The target is the bacterial aminoglycoside N(6')-acetyltransferase type 1: MLRLRPAESNDAPLLRRWDDEPHVLASDPNDEWDWETELGRRVSWREQLIAELDGRPIGFLQIIDPAEEESHYWGEVGTGLRAIDIWIGPADALGHGYGTTMMKFAIARCFDVPSVSAVLLDPLESNVRALRFYERLGFECRGPRRFGEDDCLVYELTRSKWRSLAGSARDVQSDAR

The starting design is a 66-residue minibinder: SLEDYSPKAQARFRMSYERLFQKFRNAVARNGGLGVDELWREHEERVARVWERFKRLMADQGDSDL

Backbone model:
């Protein structure tokens, strides 16, 4: 089954291989990561996770506290926010609903912290599939924003919106044992 | 060549290439403009790898508007 685990230094070669996938390149709003360096850092404002399907790594997630993030990528923001970066690595894992499951796990993980009131995303404006995907999950577009040279749209999911959606989804999923 | 694919497929590859070229420009800037020939060779090798994966993806999924 699909599960999340902390990314580790020995994941770096795999993450570098995924960086050359066309769909990862097309969706990646960030600069190139030095994975050996980034996975070796232990900072409190960021959580880096590998999604595994039956022990096979298939994706990456990053959960960031934008108020504490050292580069101030999101600018001056209050506490109680989380930002998520997410992608599927291998092309053969695309189109199976794994992205939906990964995002639902990441959102729940964010809202397990009681002080978190909203989750943010910054997809590239050009990534129409990601925009549609986030809207289906209940995220609402807050408008365009340029991050460096990247033209993005800011999406937000509030805790109250999540609770109304998760109540329905939780009833279905809690019966699956 | 890229021209043999549908316009939608061409746009998808061009988007990936534009991201690679942006990463090349950023690498040159971080290196203070030094080592450009080596950085360019690395960029070209990466483009070739991404191109082969694009061709594989198109062959596996077909060149359609999916």
């Amino acid at each position: 089954m699909l599960r999340l685990r902390p990314a580790e230094s020995n994941d770096a070669p795999l993450l570098r291989r995924w960086d050359d996938e066309p769909h990862v390149l097309a969706s990646d709003p960030n600069d190139e990561w030095d994975w050996e360096t980034e996975l070796g850092r232990r900072v409190s404002w960021r959580e880096q996770l590998i999604a595994e399907l039956d022990g096979r790594p298939i994706g990456f997630l990053q959960i960031i506290d934008p108020a504490e993030e050292e580069s101030h990528y999101w600018g001056e923001v209050g506490t109680g926010l989380r930002a998520i970066d997410i992608w599927i690595g291998p092309a053969d894992a695309l189109g199976h609903g794994y992205g939906t499951t990964m995002m639902k796990f990441a959102i729940a993980r964010c809202f397990d912290v009681p002080s978190v009131s909203a989750v943010l995303l910054d997809p590239l404006e050009s990534n129409v599939r990601a925009l549609r995907f986030y809207e289906r999950l209940g995220f609402e577009c807050r408008g365009p924003r340029r991050f460096g040279e990247d033209d993005c749209l800011v999406y937000e999911l509030t805790r109250s919106k999540w609770r109304s959606l998760a109540g329905s989804a939780r009833d279905v999923q809690s019966d699956a044992r | 060549s890229l021209e043999d694919y549908s316009p939608k497929a061409q746009a998808r590859f061009r988007m990936s290439y534009e991201r690679l070229f942006q990463k090349f420009r950023n690498a040159v800037a971080r290196n203070g403009g030094l080592g450009v020939d080596e950085l360019w060779r690395e960029h070209e090798e990466r483009v070739a790898r991404v191109w082969e994966r694009f061709k594989r993806l198109m062959a596996d999924q077909g060149d359609s508007d999916l």

The site centres on target residues 17 to 32, where P22, L25 and A26 offer a small hydrophobic patch among the acidic D19, D20, E21, D28, D31 and E32. Target A91, D92, L94 and R129 lie nearby, and the binder meets this surface with two helices. Every structure and binding outcome here is a computer prediction, not a measurement. Each variant is built on, and compared with, the best design so far, called the baseline.

## Variant 1: R19A and R46Q

With R19A in helix 1 and R46Q in helix 2, the modelled interface deteriorates sharply. In the baseline, binder R19 lies against target L25, hydrogen-bonds to the D28 backbone and pairs with D150. Binder R46 forms salt bridges with target D20 and E32 and bonds to the D19 backbone. The variant has no reliable binding pose. Losing positive charge beside an acidic site is a plausible cause, but the two mutations cannot be judged separately.

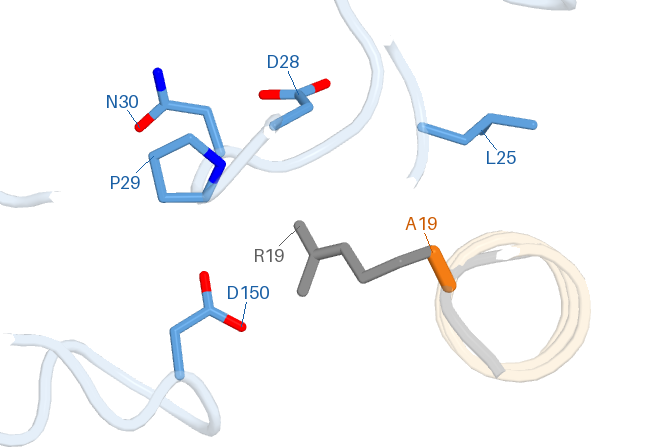
R19A laid onto the baseline pose, with the old side chain gray, the new one orange and target residues, including L25, D28 and D150, blue. Only one of the repeated predictions is pictured each time, with dashes for its possible hydrogen bonds; the discussion ignores those that don't recur across predictions.

## Variant 2: S16D

S16D alone makes the modelled interface deteriorate severely. The helix 1 serine touches target L25 and hydrogen-bonds to the P22 backbone; with aspartate, the binder cannot be placed with confidence. Probably a negative charge is costly against a hydrophobic patch surrounded by acids.

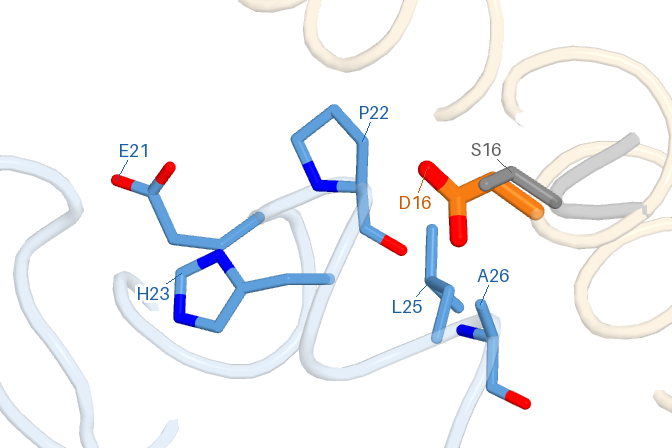
S16D laid onto the baseline pose, beside target E21, P22 and L25.

## Variant 3: R53N

The modelled interface improves greatly with R53N in helix 2. The arginine pairs with target E21, bonds to the R17 backbone and rests on D20 and P22. Asparagine instead hydrogen-bonds to the target's D20 backbone and lies against E21. A compact polar group seems to fit here better, even at the price of a salt bridge. This variant becomes the baseline.

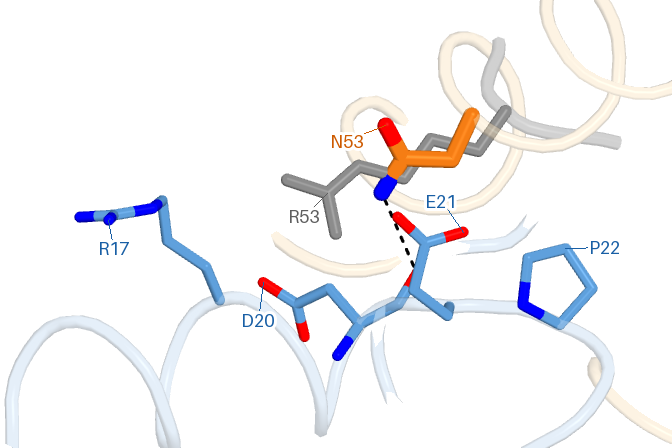
R53N with target R17, D20, E21 and P22.

## Variant 4: L20I and V50F

Combining L20I with V50F causes a large deterioration of the modelled interface. Binder L20 and V50 meet target L25 from different helices, and V50 also touches target D20. No dependable pose remains after the change. Both replacements are hydrophobic, so shape is the likely problem: isoleucine branches close to the backbone, and phenylalanine is much bulkier than valine.

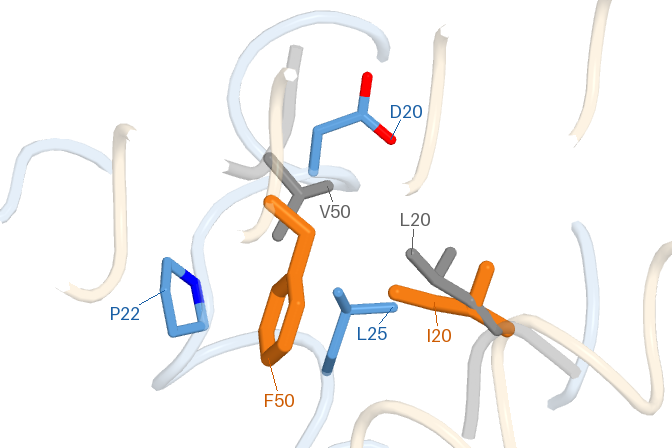
V50F and L20I around target D20, P22 and L25.

## Variant 5: R19L and L20F

R19L and L20F, neighbours in helix 1, leave the modelled interface far worse. In the baseline, binder R19 touches target L25 and L124 and pairs with D150, while binder L20 also meets target L25. The variant finds no convincing pose. The ring may crowd target L25, although its effect cannot be separated from the loss of arginine.

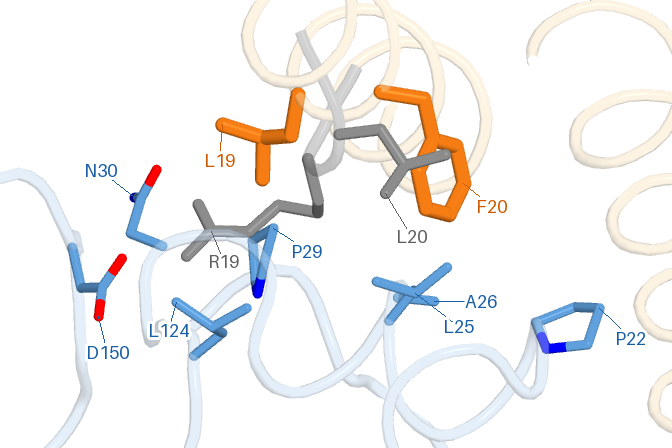
R19L and L20F near target L25, L124 and D150.

## Variant 6: L57F and Q61T

The modelled interface holds steady under L57F and Q61T, late in helix 2. Phenylalanine settles against target A91, which leucine only grazes, but threonine loses glutamine's hydrogen bond to that residue's backbone. Binder V50 also picks up target P22. Gains and losses may cancel, and neither mutation is kept.

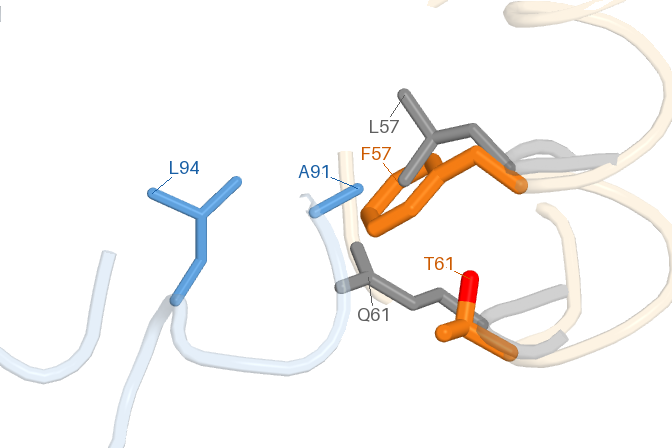
L57F and Q61T beside target A91 and L94.

## Variant 7: R19K and K23Q

R19K with K23Q leaves the modelled interface about the same. Binder K19 keeps the contact with target L25 and the salt bridge to D150, but not the contact with L124. Binder Q23 trades a salt bridge to target D28 for a hydrogen bond to D31 and contact with E32, which binder N26 now bonds to as well. This acidic loop appears to accept several polar arrangements. The baseline stays.

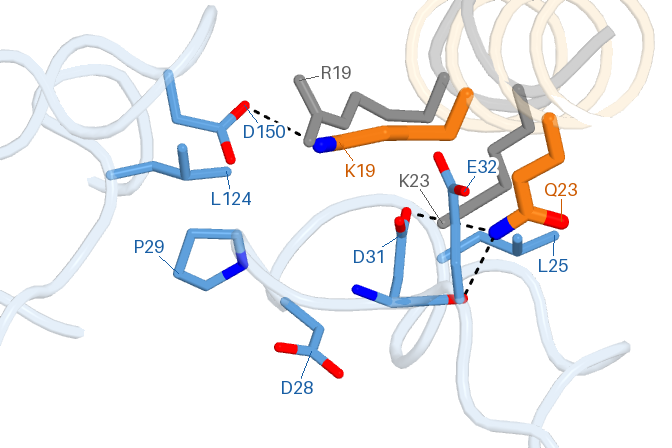
R19K and K23Q with target L25, D28, D31, E32 and D150.

## Variant 8: R19E and R46V

Under R19E and R46V, the modelled interface deteriorates steeply, and no trustworthy pose emerges. Glutamate puts a negative charge where arginine pairs with target D150, and valine cannot reproduce the salt bridges from binder R46 to target D20 and E32. Either could be responsible, though both variants that replace R46 fare badly.

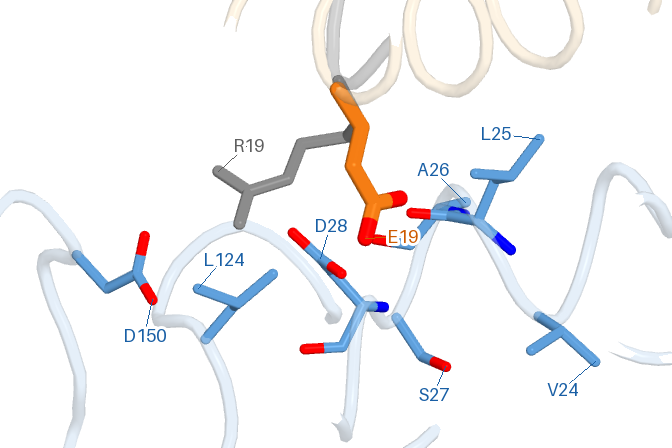
R19E laid onto the baseline pose, near target L25, D28 and D150.

## Variant 9: R19M and L20A

A large deterioration of the modelled interface follows R19M and L20A. Methionine cannot form a salt bridge with target D150, and alanine is probably too short to cover target L25 as leucine does, but the pose is too uncertain to confirm this. All three variants that alter binder L20 do poorly, which suggests that leucine matters, although each carries a second mutation.

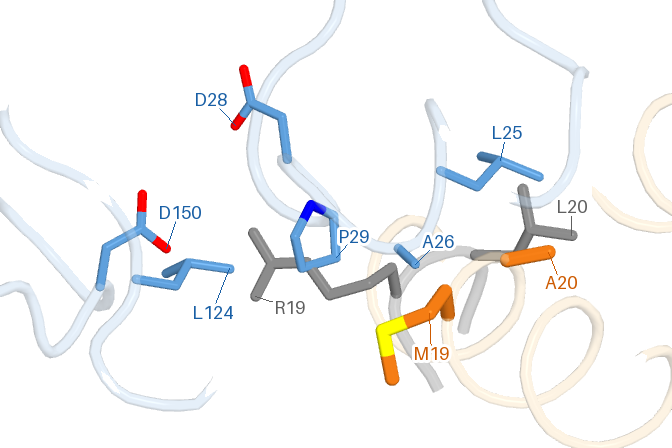
R19M and L20A beside target L25, L124 and D150.

## Variant 10: N53Y and Q61F

The modelled interface deteriorates when N53Y and Q61F put two rings on helix 2. Hydrogen bonds to the backbones of target D20 and A91 disappear, and the binder shifts: Y53 lies on target P22, H23 and A26, and F61 on target R129. Binder N26 and R46 gain contacts, but M15 loses target A26 and S16 loses target P22. The new packing apparently fails to repay what it displaces, and the baseline is unchanged.

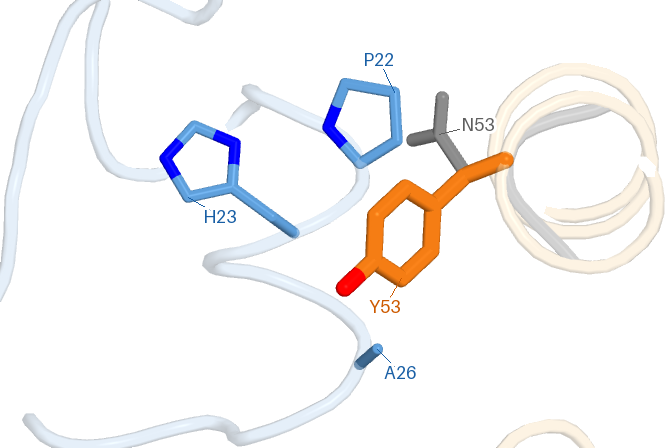
N53Y with target P22, H23 and A26, the old binder laid onto the new pose.

## Variant 11: R12F and D65Y

With R12F in helix 1 and D65Y in the C-terminal loop, the modelled interface improves substantially. Binder R12 sits close to another positive charge, target R129, whereas F12 rests on target P22 and H23. Binder D65 has no lasting contact, whereas Y65 lies against target H23, L94 and R129 and bonds to R129 through its own backbone. Relief of repulsion and added packing may both contribute, and both mutations enter the baseline.

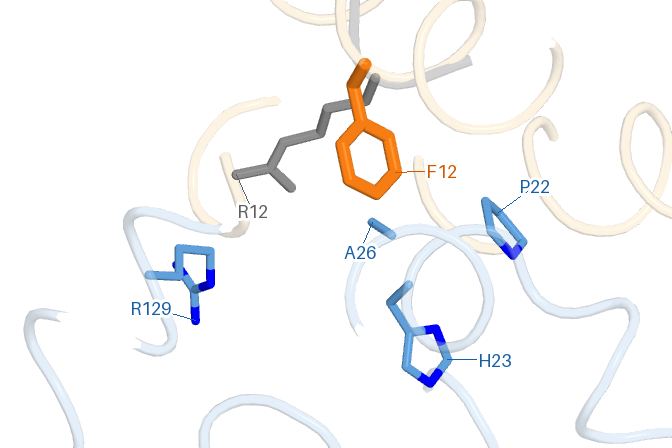
R12F with target P22, H23, A26 and R129.

## Variant 12: S16N

S16N makes little difference to the modelled interface and is not kept. Asparagine still touches target P22 and L25 but lacks serine's hydrogen bond. Elsewhere, binder F12 loses target H23, binder K23 rearranges, and binder R30 gains a salt bridge to target E32. Since asparagine is about the size of aspartate, the S16D result more likely reflects charge than bulk or a missing hydrogen bond.

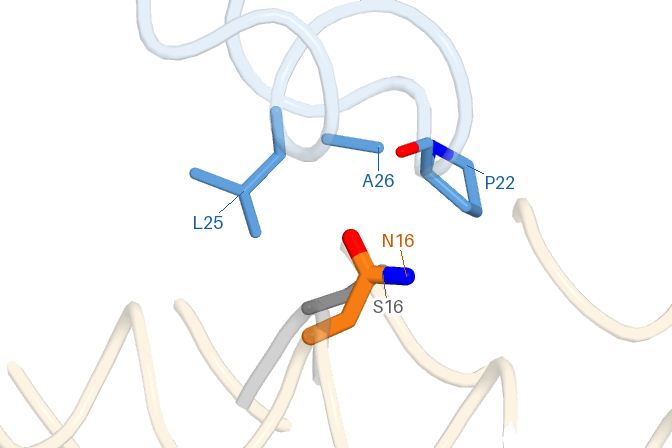
S16N beside target P22, L25 and A26.

## Variant 13: F12L and R30H

After F12L and R30H, the modelled interface is essentially unchanged. Leucine keeps target P22 but loses H23, and neither residue at binder position 30 holds a stable contact. Binder K23 and V50 gain contacts, while S16 loses its hydrogen bond. Position 12 seems not to require an aromatic ring, but the baseline retains F12 and R30.

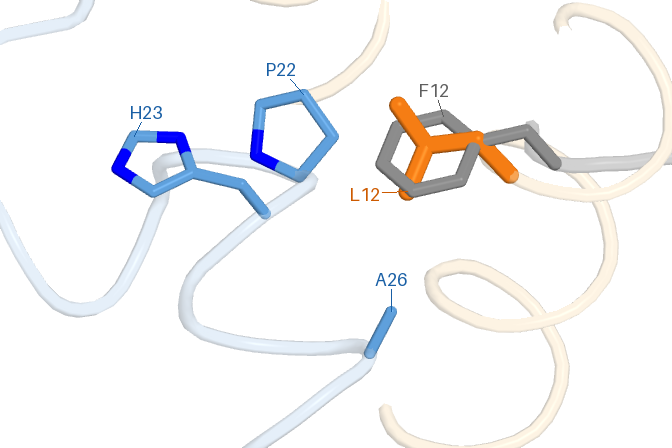
F12L near target P22, H23 and A26.

## Variant 14: K23R and Q61Y

The modelled interface stays level with K23R and Q61Y. Arginine pairs with both target D28 and E32, giving up lysine's contacts with L25 and the N30 backbone. Tyrosine preserves the hydrogen bonds to the backbones of target A91 and L94. Binder N26 and N53 gain contacts, while R46 loses its bond to target D19. The replacements appear to do much the same work as the originals, and neither is carried forward.

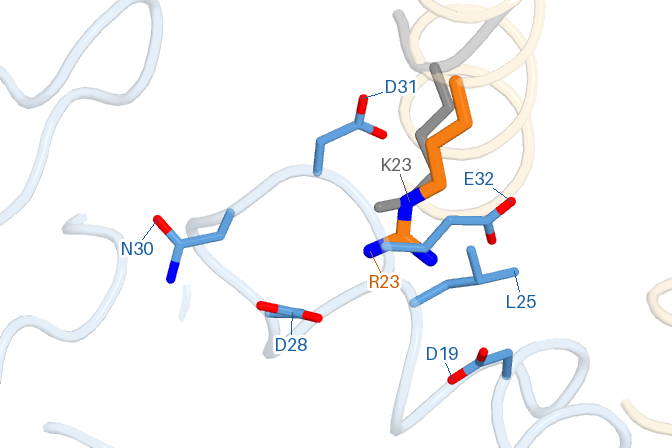
K23R with target D28, N30, D31 and E32.

## Variant 15: R19I and D60L

R19I and D60L together improve the modelled interface. Isoleucine gives up arginine's links to target D28, L124 and D150 and sits on L25 and P29. In helix 2, leucine lies against target A91 and D92, replacing an aspartate that only brushes the like-charged D92. Binder K23 gains bonds to the backbones of target P29 and D31 and a salt bridge to E32, while binder F12 loses target H23 and binder S16 loses target P22.

Better hydrophobic packing may explain the gain, though neither mutation can claim it alone. Position 19 evidently can do without a charge, which points to the changes at binder L20 and R46 in the earlier pairs. Both mutations are kept.

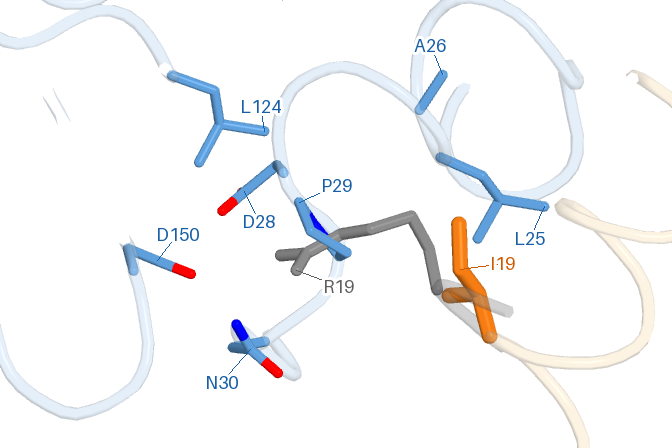
R19I among target L25, D28, P29, L124 and D150.

## The resulting design

The best design overall carries R12F, R19I, R53N, D60L and D65Y: SLEDYSPKAQAFFRMSYEILFQKFRNAVARNGGLGVDELWREHEERVARVWENFKRLMALQGDSYL

Its interface is modelled with confidence and is greatly improved over that of the starting design.

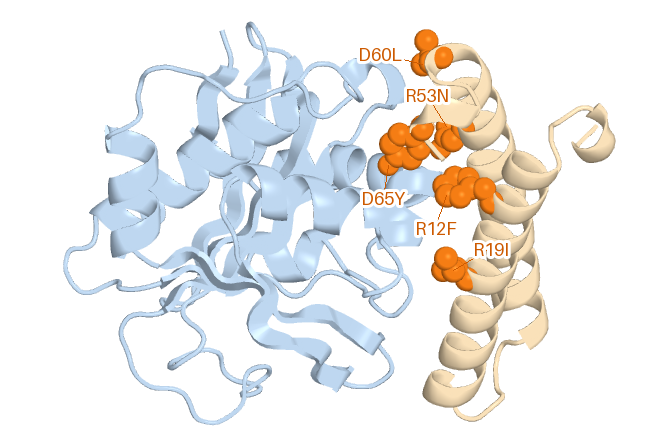
The final complex, with the target pale blue, the binder pale orange and side chains that differ from the start as orange spheres.

## What this target wants

The predictions favor hydrophobic cover for target P22, L25, A26 and P29, supplied by binder F12, I19, L20 and V50. Leucine also appears acceptable at 12, while L20 and V50 are best left alone. Binder L57, L60 and Y65 extend the packing across target A91, D92, L94, H23 and R129.

Around this core, they favor positive side chains at binder 23, 46 and 49, facing target D20 and E32, although glutamine seems tolerated at 23. Hydrogen bonds to the target backbone come from a compact asparagine at binder 53 and from glutamine or tyrosine at 61.

The predictions argue most directly against aspartate at binder 16 and arginine at 53. On the less certain evidence of paired mutations, they also discourage removing R46, reshaping L20, putting large rings at 50 or 53, and leaving like charges facing target R129 or D92.